Reading substitutions in a minibinder against a peptidase inhibitor

The target is a peptidase inhibitor: MTITRKLAVLATGAVMTGGLLAGTAGAAEAAPSAASDCPSGWFCVWSGKNYTGRMQKVAGNNADLTQFVVFQGFKSWYNHGASCDYRWYDQTNYRGNTAVLKRGAKGTGDRVWFQKSNKWVNC

The starting minibinder: NYLKIEIEHNNDGDPDDDDGTPTITIRVEYFEGPRLSRFKFIFPDDGTSEEDLLKVVFDFLKRLLQ

Modelled complex:
């Protein structure tokens, strides 16, 4: 089926056909990307690819992320931290394999990831 | 089996991240037959070298491959 209309009319999904509601547009007026659902100041993970599914987030250091179910099984992530990079660890208490995810970086993929502790670094 | 990596510089920012800040996108395709896995990493273009960004990507992927 060929559709020639562009999303420039602001509506997508069920109401994209000229049914743009000012209230709906206003409520979603910064129609954010799925990654922008992560509030500024937070590191977020999603159970689905491309920042979809269940989201969990952290804003501080955590010696034990295993209490967060999505941190134990996510496909996408976003460091929306205010000023710091995010260091993950694959064991609790800041142990094991580790790497740093820069402020503003994000990623998505077909495989499930996990993190068991985190620190904010390079502030 | 193969590992394919593509690096893209986007001066207008990531199309999926509406702020227009320049970004570097690293796309990875990893074939471990018959399983094909794809990944996308989006970094701010803040002067970090491609080599250093690839190190971050490989450190991430090593954990997956274990």
């Amino acid at each position: 089926m060929t559709i020639t209309r562009k999303l420039a009319v602001l509506a997508t999904g069920a109401v994209m056909t000229g049914g743009l509601l000012a209230g709906t547009a206003g409520a979603a007026e910064a129609a954010p990307s799925a990654a922008s659902d992560c509030p500024s100041g937070w590191f977020c993970v999603w159970s689905g690819k491309n920042y979809t599914g269940r989201m969990q987030k952290v804003a501080g250091n955590n010696a034990d992320l295993t209490q967060f179910v999505v941190f134990q099984g996510f496909k996408s992530w976003y460091n929306h931290g205010a000023s710091c990079d995010y260091r993950w660890y694959d064991q609790t208490n800041y142990r094991g394999n580790t790497a740093v995810l820069k402020r503003g970086a994000k990623g998505t993929g077909d495989r499930v990831w996990f993190q068991k502790s985190n620190k904010w670094v390079n502030c | 089996n193969y590992l394919k990596i593509e690096i893209e510089h986007n001066n207008d920012g990531d199309p999926d991240d509406d702020d227009g800040t320049p970004t570097i996108t690293i796309r990875v395709e990893y074939f471990e037959g018959p399983r094909l896995s794809r990944f996308k990493f989006i970094f701010p273009d803040d002067g970090t070298s491609e080599e250093d960004l690839l190190k971050v990507v490989f450190d991430f992927l090593k954990r997956l491959l274990q």

All structures and binding effects here are computed rather than measured, and could be mistaken.

Up, down or flat: where does predicted binding go when the starting binder takes the substitutions Pro44Thr/Leu53Gln?

Prediction: Down, by a lot. Pro44, in the binder's third strand, rests against target Gly104 and Ala105, whereas threonine only grazes Arg103 and Gly104. In the binder's helix, Gln53 loses leucine's faint contact with target Lys102. Losing the proline ring's close fit may matter, but the two effects cannot be separated. The start remains the running best.

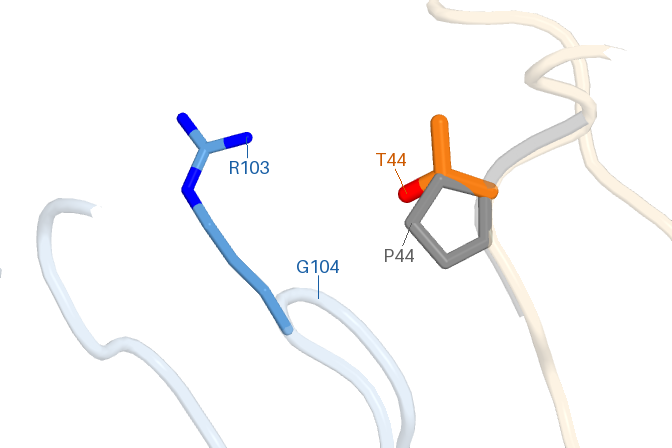
Pro44Thr near target Arg103 and Gly104, with the old binder overlaid on the new pose, the old side chain gray, the new one orange and target residues blue. Each close-up shows one of several predicted models, with close polar atoms joined by dashes; the discussion ignores those that don't recur across predictions.

How does Ile42Val affect the binder's modelled recognition of the target?

Prediction: Recognition looks essentially the same. Either residue in this third-strand position lies against target Lys106 and forms a backbone hydrogen bond with it. Both are beta-branched and suit a strand, which may explain the tolerance. The running best keeps isoleucine.

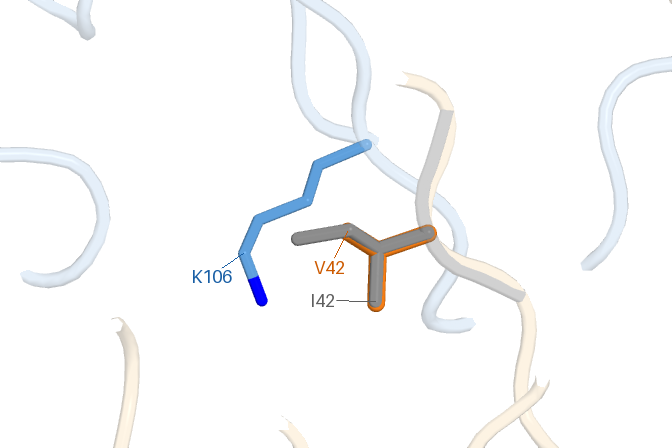
Ile42Val beside target Lys106, with the old binder overlaid on the new pose.

Does Arg63Gln reduce the binder's predicted affinity?

Prediction: No, it raises it. From the binder's helix, arginine leans on target Trp88 and Phe114. Glutamine instead sits against Trp113 and Phe114 and hydrogen-bonds to the Phe114 backbone, so the shorter, neutral amide seems to suit this aromatic patch. Elsewhere, binder Phe60 gains contact with target Phe74, while binder Asp14 loses its salt bridge to target Lys106. This candidate becomes the running best.

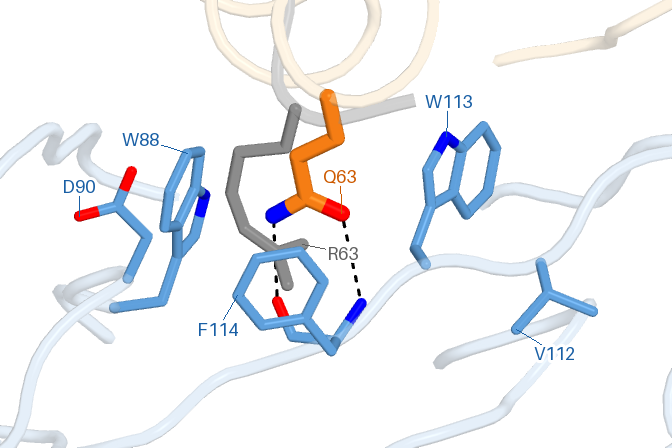
Arg63Gln among target Trp88, Trp113 and Phe114, with the old binder overlaid on the new pose.

Is predicted binding up, down or flat with Arg35Asn/Leu64Val?

Prediction: Flat. In the binder's third strand, Asn35 gives up arginine's contact with target Arg111. In the helix, Val64 touches Arg111 as leucine does and adds a hydrogen bond through its backbone. A loss and a gain may be cancelling. Neither substitution is carried forward.

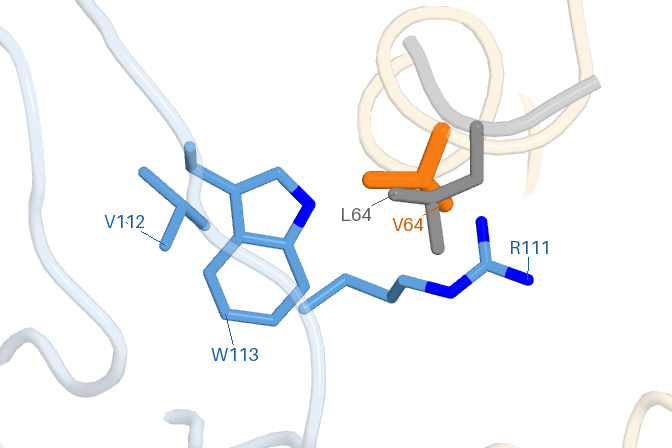
Leu64Val beside target Arg111, Val112 and Trp113.

What does Phe39Gln do to modelled recognition?

Prediction: Recognition suffers badly. The binder's Phe39 reaches from the third strand to target Gly109, Arg111 and Trp113. Glutamine still meets Gly109 and hydrogen-bonds to Trp113, but lets go of Arg111. Binder Arg35 also loses Arg111, and binder Phe41 loses Trp113. The new bond apparently cannot repay the lost packing, and phenylalanine stays.

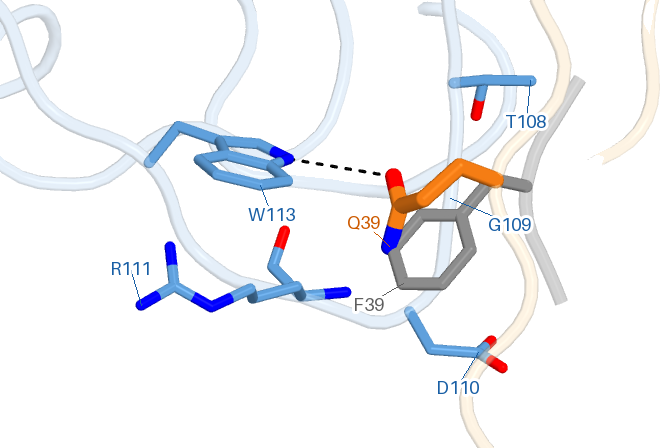
Phe39Gln with target Gly109, Arg111 and Trp113.

Does Glu6Met/Phe39Asn lower the expected affinity?

Prediction: No, it leaves it about as it is. Binder Asn39 loses target Trp113 but keeps Gly109 and Arg111, hydrogen-bonding to the latter's backbone. In the binder's first strand, Met6 drops glutamate's marginal contact with target Thr4. Asparagine may place its amide more usefully than glutamine does, although a contribution from Met6 cannot be excluded. The running best is unchanged.

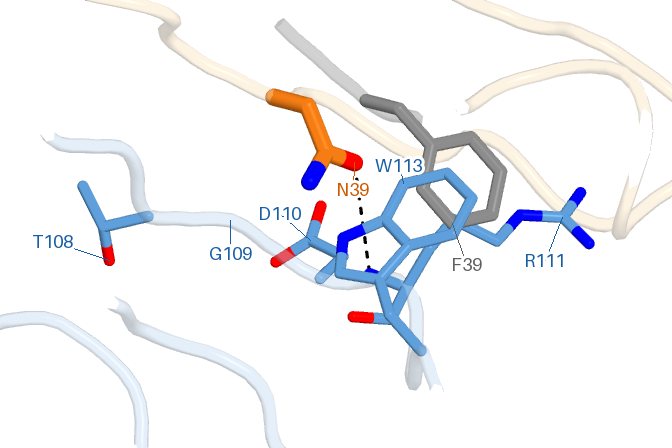
Phe39Asn with target Gly109, Arg111 and Trp113.

Up, down or flat: how does Asp46Gln move computed binding?

Prediction: Down. Asp46, in a binder loop, forms a salt bridge with target Lys102. Neutral glutamine finds no lasting partner, and nearby binder Thr48 loses its own hydrogen bond to that lysine. The negative charge probably holds this loop against the target, and aspartate is retained.

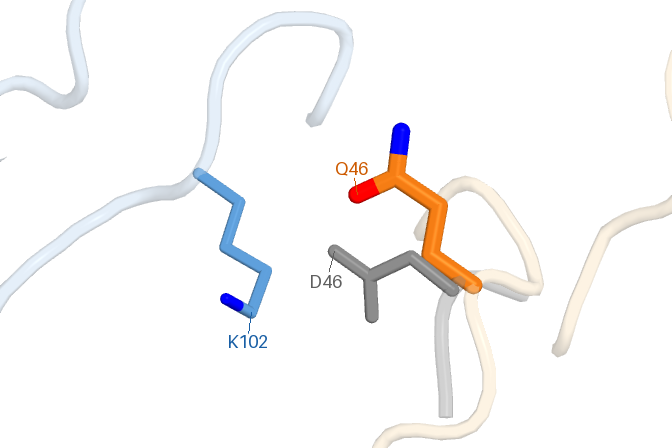
Asp46Gln near target Lys102.

How well is the binder expected to recognise the target after Arg35Ser?

Prediction: Recognition suffers. Binder Arg35 lies along target Arg111 despite their shared positive charge, while serine hardly reaches it. Arginines can stack, and the contact offered by a long side chain may outweigh the repulsion. The candidate is set aside.

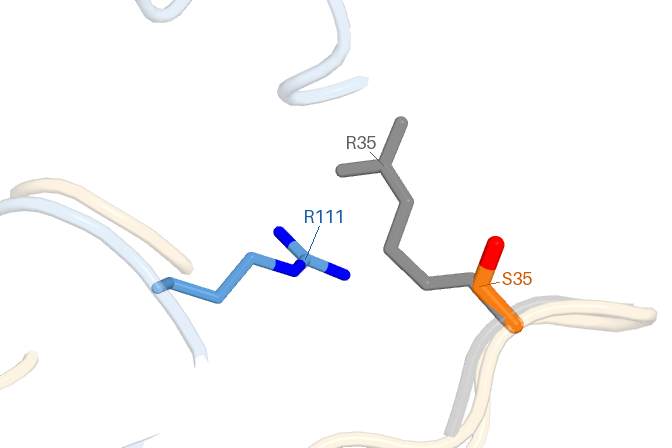
Arg35Ser near target Arg111, with the old binder overlaid on the new pose.

Does Arg35Asn on its own reduce predicted affinity?

Prediction: Yes, it reduces it. Asparagine, also short, makes no stable contact with target Arg111, and binder Phe60 parts from target Phe74. Since Arg35Asn/Leu64Val comes out level, the valine probably offsets a real cost in that pair. Arg35 stays.

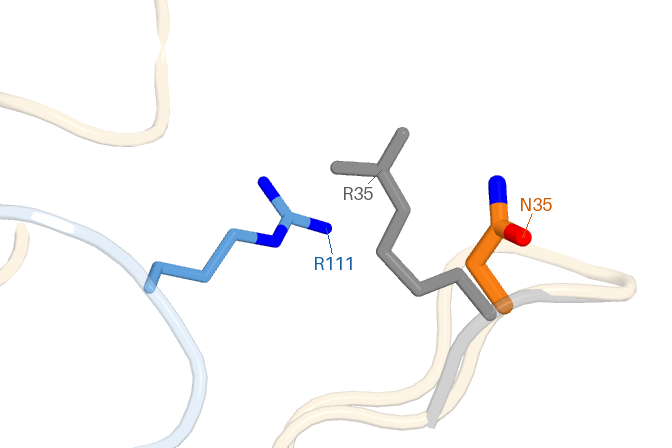
Arg35Asn near target Arg111.

Does Phe39Lys send predicted binding up, send it down or leave it flat?

Prediction: Far down. This candidate has no reliable modelled placement on the target, so its contacts cannot be read. One plausible cause is that lysine removes the ring lying against target Trp113 while bringing a positive charge toward target Arg111. The running best stands.

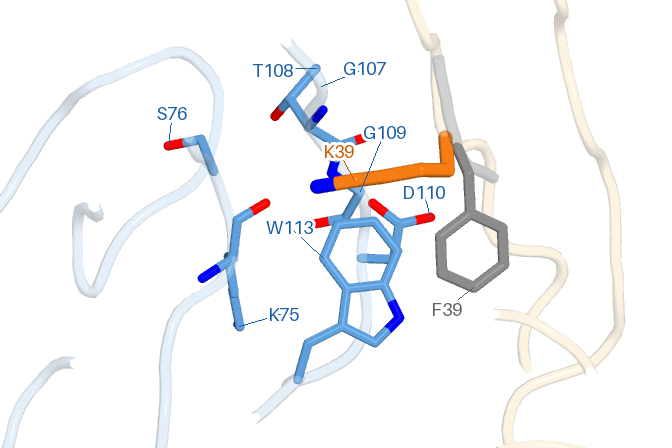
Phe39Lys laid onto the earlier design's pose, near target Gly109, Asp110 and Trp113.

What effect does Leu64Ala have on modelled recognition?

Prediction: Recognition improves. In the running best, Leu64 contacts only target Arg111. Alanine touches both Arg111 and Trp113 and, like valine, makes a backbone hydrogen bond to Arg111. The backbone of binder Phe60 also bonds to target Trp113, and binder Asp14 regains its salt bridge. A smaller side chain may let the helix settle closer. Ala64 joins Gln63 in the new running best.

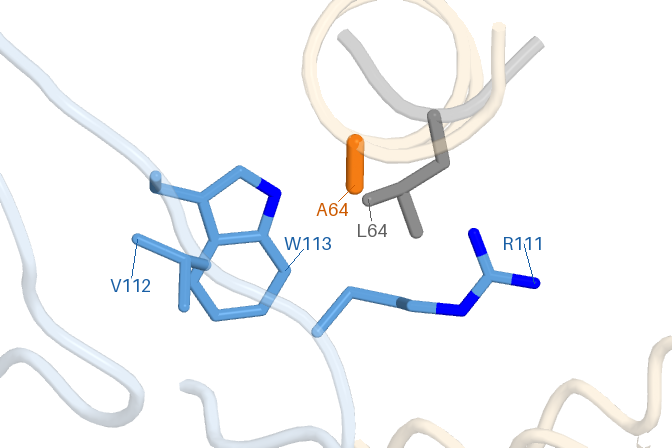
Leu64Ala beside target Arg111, Val112 and Trp113.

Does Leu36Val weaken the computed affinity?

Prediction: Yes, it weakens it. Both leucine and valine at this third-strand position merely brush target Asp110, and binder Glu32 even gains a salt bridge to target Arg111. The contacts do not explain the decline. Leucine is kept.

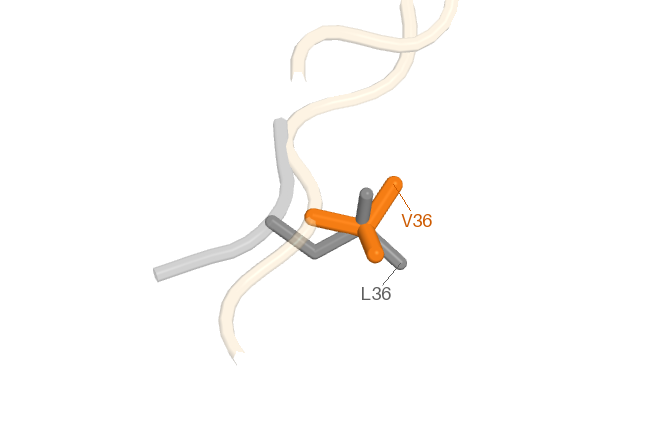
Leu36Val, with no target residue close enough to be drawn.

Up, down or flat: what is expected of binding with Gln63Trp?

Prediction: Sharply down. Tryptophan spreads from the binder's helix across target Trp88, Asp90, Trp113 and Phe114, but forfeits glutamine's hydrogen bond to the Phe114 backbone. Binder Phe60 loses its bond to target Trp113, and binder Pro44 and Asp59 leave target Ala105 and Ala99, respectively. The bulky ring seems to disturb the surrounding fit, and Gln63 remains.

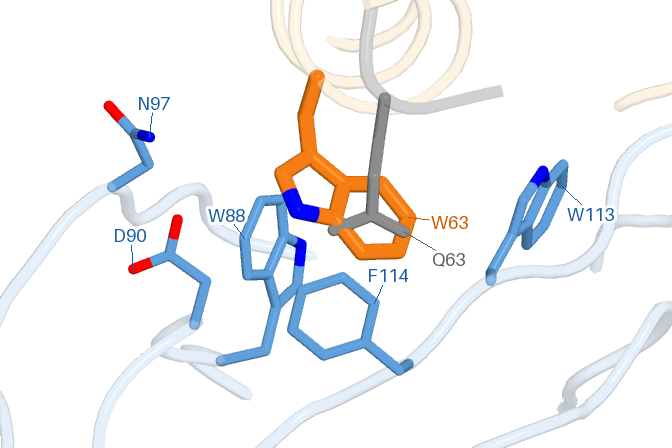
Gln63Trp among target Trp88, Asp90, Trp113 and Phe114.

How does predicted recognition respond to Glu50Asp?

Prediction: It looks much the same. Shortening this acid in the binder's helix breaks a salt bridge to target Arg5. The pose shifts, and binder Leu3 and Ile5 lose backbone pairing with the target's N-terminal segment, suggesting that those contacts contribute little. The substitution is not carried forward.

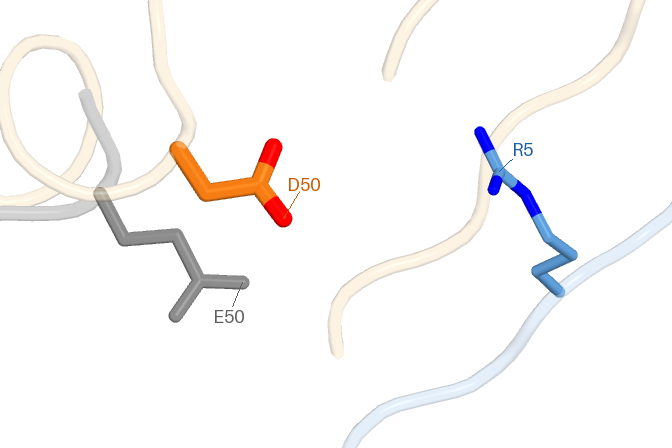
Glu50Asp near target Arg5.

Does Asn11Pro/Asp59Pro reduce predicted affinity?

Prediction: No, it raises it. In the binder's helix, Asp59 touches target Ala99, whereas Pro59 reaches both Ala99 and Trp88, and binder Phe60 picks up Trp88 too. In a binder loop, Pro11 sheds asparagine's glancing contacts with target Leu7, Ala8 and Val9. A nonpolar ring plausibly suits Trp88 better than a carboxylate, though neither substitution is tested alone. Both enter the running best.

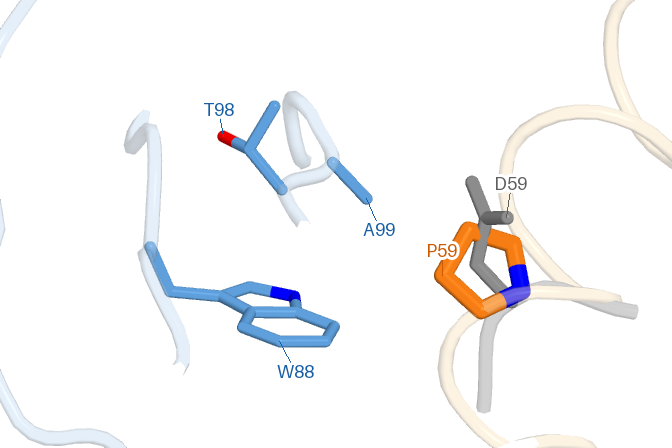
Asp59Pro beside target Trp88, Thr98 and Ala99.

With Arg35Gln, is modelled binding up, down or flat?

Prediction: Flat. Glutamine only skims target Arg111, yet avoids the penalty that serine and asparagine incur in an earlier running best. Its greater length, with no repelling charge, might help, but the contacts do not settle this. The binder keeps Arg35.

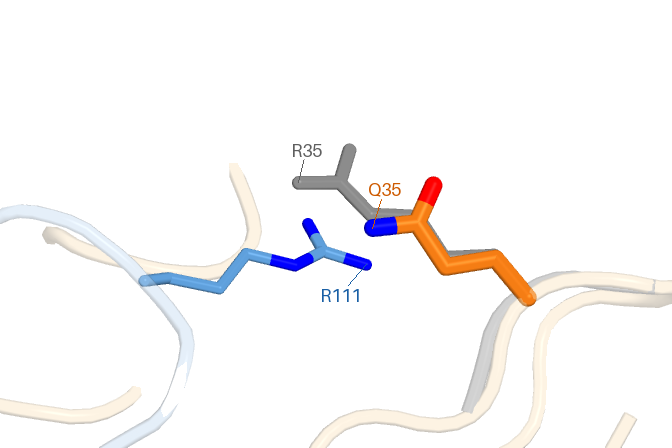
Arg35Gln near target Arg111, with the old binder overlaid on the new pose.

What happens to expected recognition with Pro59Ile?

Prediction: Essentially nothing. Isoleucine covers target Trp88 and Ala99 just as proline does. This suggests that nonpolar surface matters more at this helix position than proline's unusual backbone. Pro59 stays.

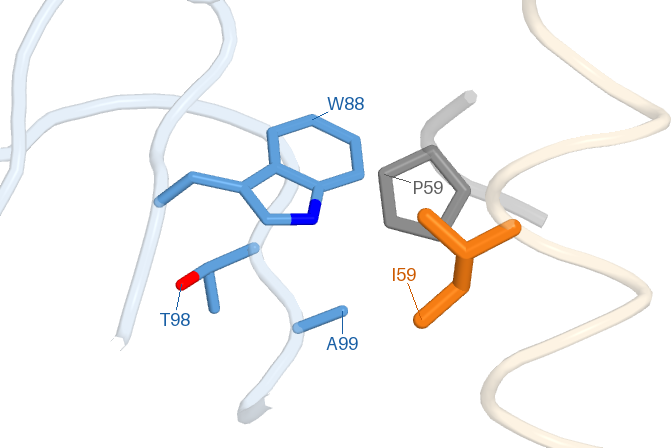
Pro59Ile beside target Trp88, Thr98 and Ala99.

Does Ile42Val, made on the present running best, lower predicted affinity?

Prediction: No, it stays about level. Valine again preserves the packing and backbone hydrogen bond with target Lys106. Binder Lys40 stops packing against target Thr108, at no evident cost. Isoleucine is retained.

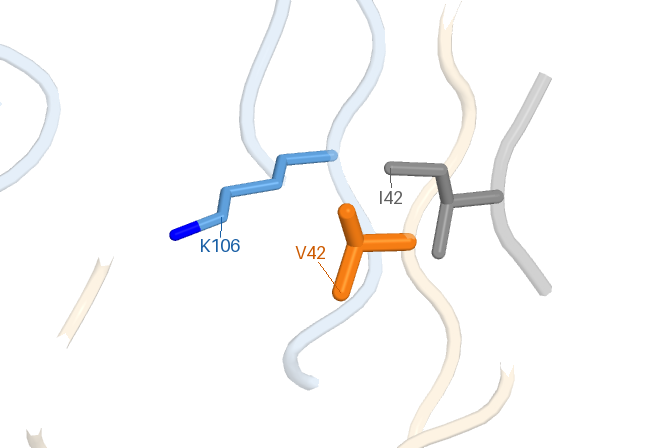
Ile42Val beside target Lys106.

Up, down or flat: how does Ser37Tyr/Arg38Tyr affect computed binding?

Prediction: Flat. In the binder's third strand, Tyr37 loses serine's hydrogen bond to target Arg111 but lies against both Asp110 and Arg111. Tyr38 keeps arginine's backbone bonds to Asp110, which need no particular side chain. Binder Arg35 and Leu65 lose touch with Arg111 while binder Gln63 gains target Trp88, so the changes may balance. The pair is not kept.

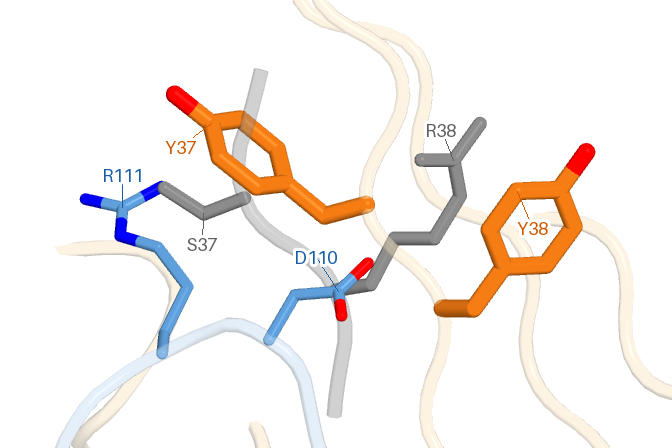
Ser37Tyr/Arg38Tyr beside target Asp110 and Arg111.

The best candidate overall carries Asn11Pro/Asp59Pro/Arg63Gln/Leu64Ala. It ranks far above the start in predicted binding, and its interface is modelled with confidence.

Its sequence: NYLKIEIEHNPDGDPDDDDGTPTITIRVEYFEGPRLSRFKFIFPDDGTSEEDLLKVVFPFLKQALQ

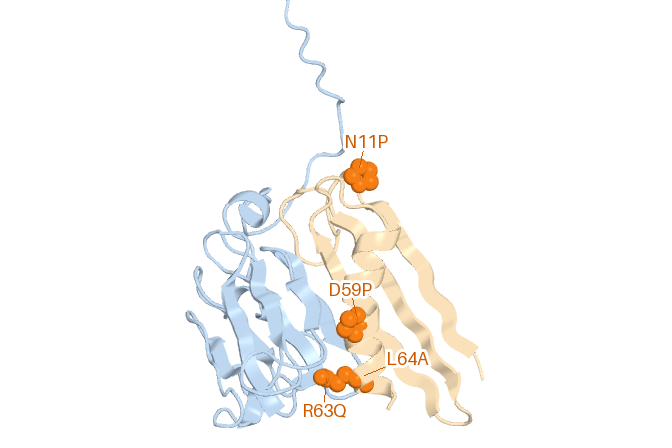
The whole final complex, with the target pale blue, the binder pale orange and side chains that differ from the start as orange spheres.

Against this target, the predictions favor a binder strand whose positions 38, 40 and 42 pair through the backbone with target Asp110, Thr108 and Lys106. Side chains at binder positions 37, 38 and 42 have some latitude. Position 39 is more selective, favoring phenylalanine against target Gly109, Arg111 and Trp113, although asparagine is tolerated alongside Glu6Met. A long side chain, arginine or glutamine, suits binder position 35. At the strand's other end, the models favor Pro44 against target Gly104 and Ala105, followed by an acid at 46 to meet target Lys102.

On the binder's helix, they favor a nonpolar residue at 59 against target Trp88 and Ala99, with Phe60, never varied here, lying among target Trp77, Trp88, Leu101 and Trp113. Glutamine at 63 bonds to the target's Phe114 backbone, and a small residue at 64 fits beside target Arg111 and Trp113. The choices predicted to weaken binding are glutamine or lysine at 39, tryptophan at 63, short polar residues at 35, valine at 36, loss of the charge at 46, and the Pro44Thr/Leu53Gln pair.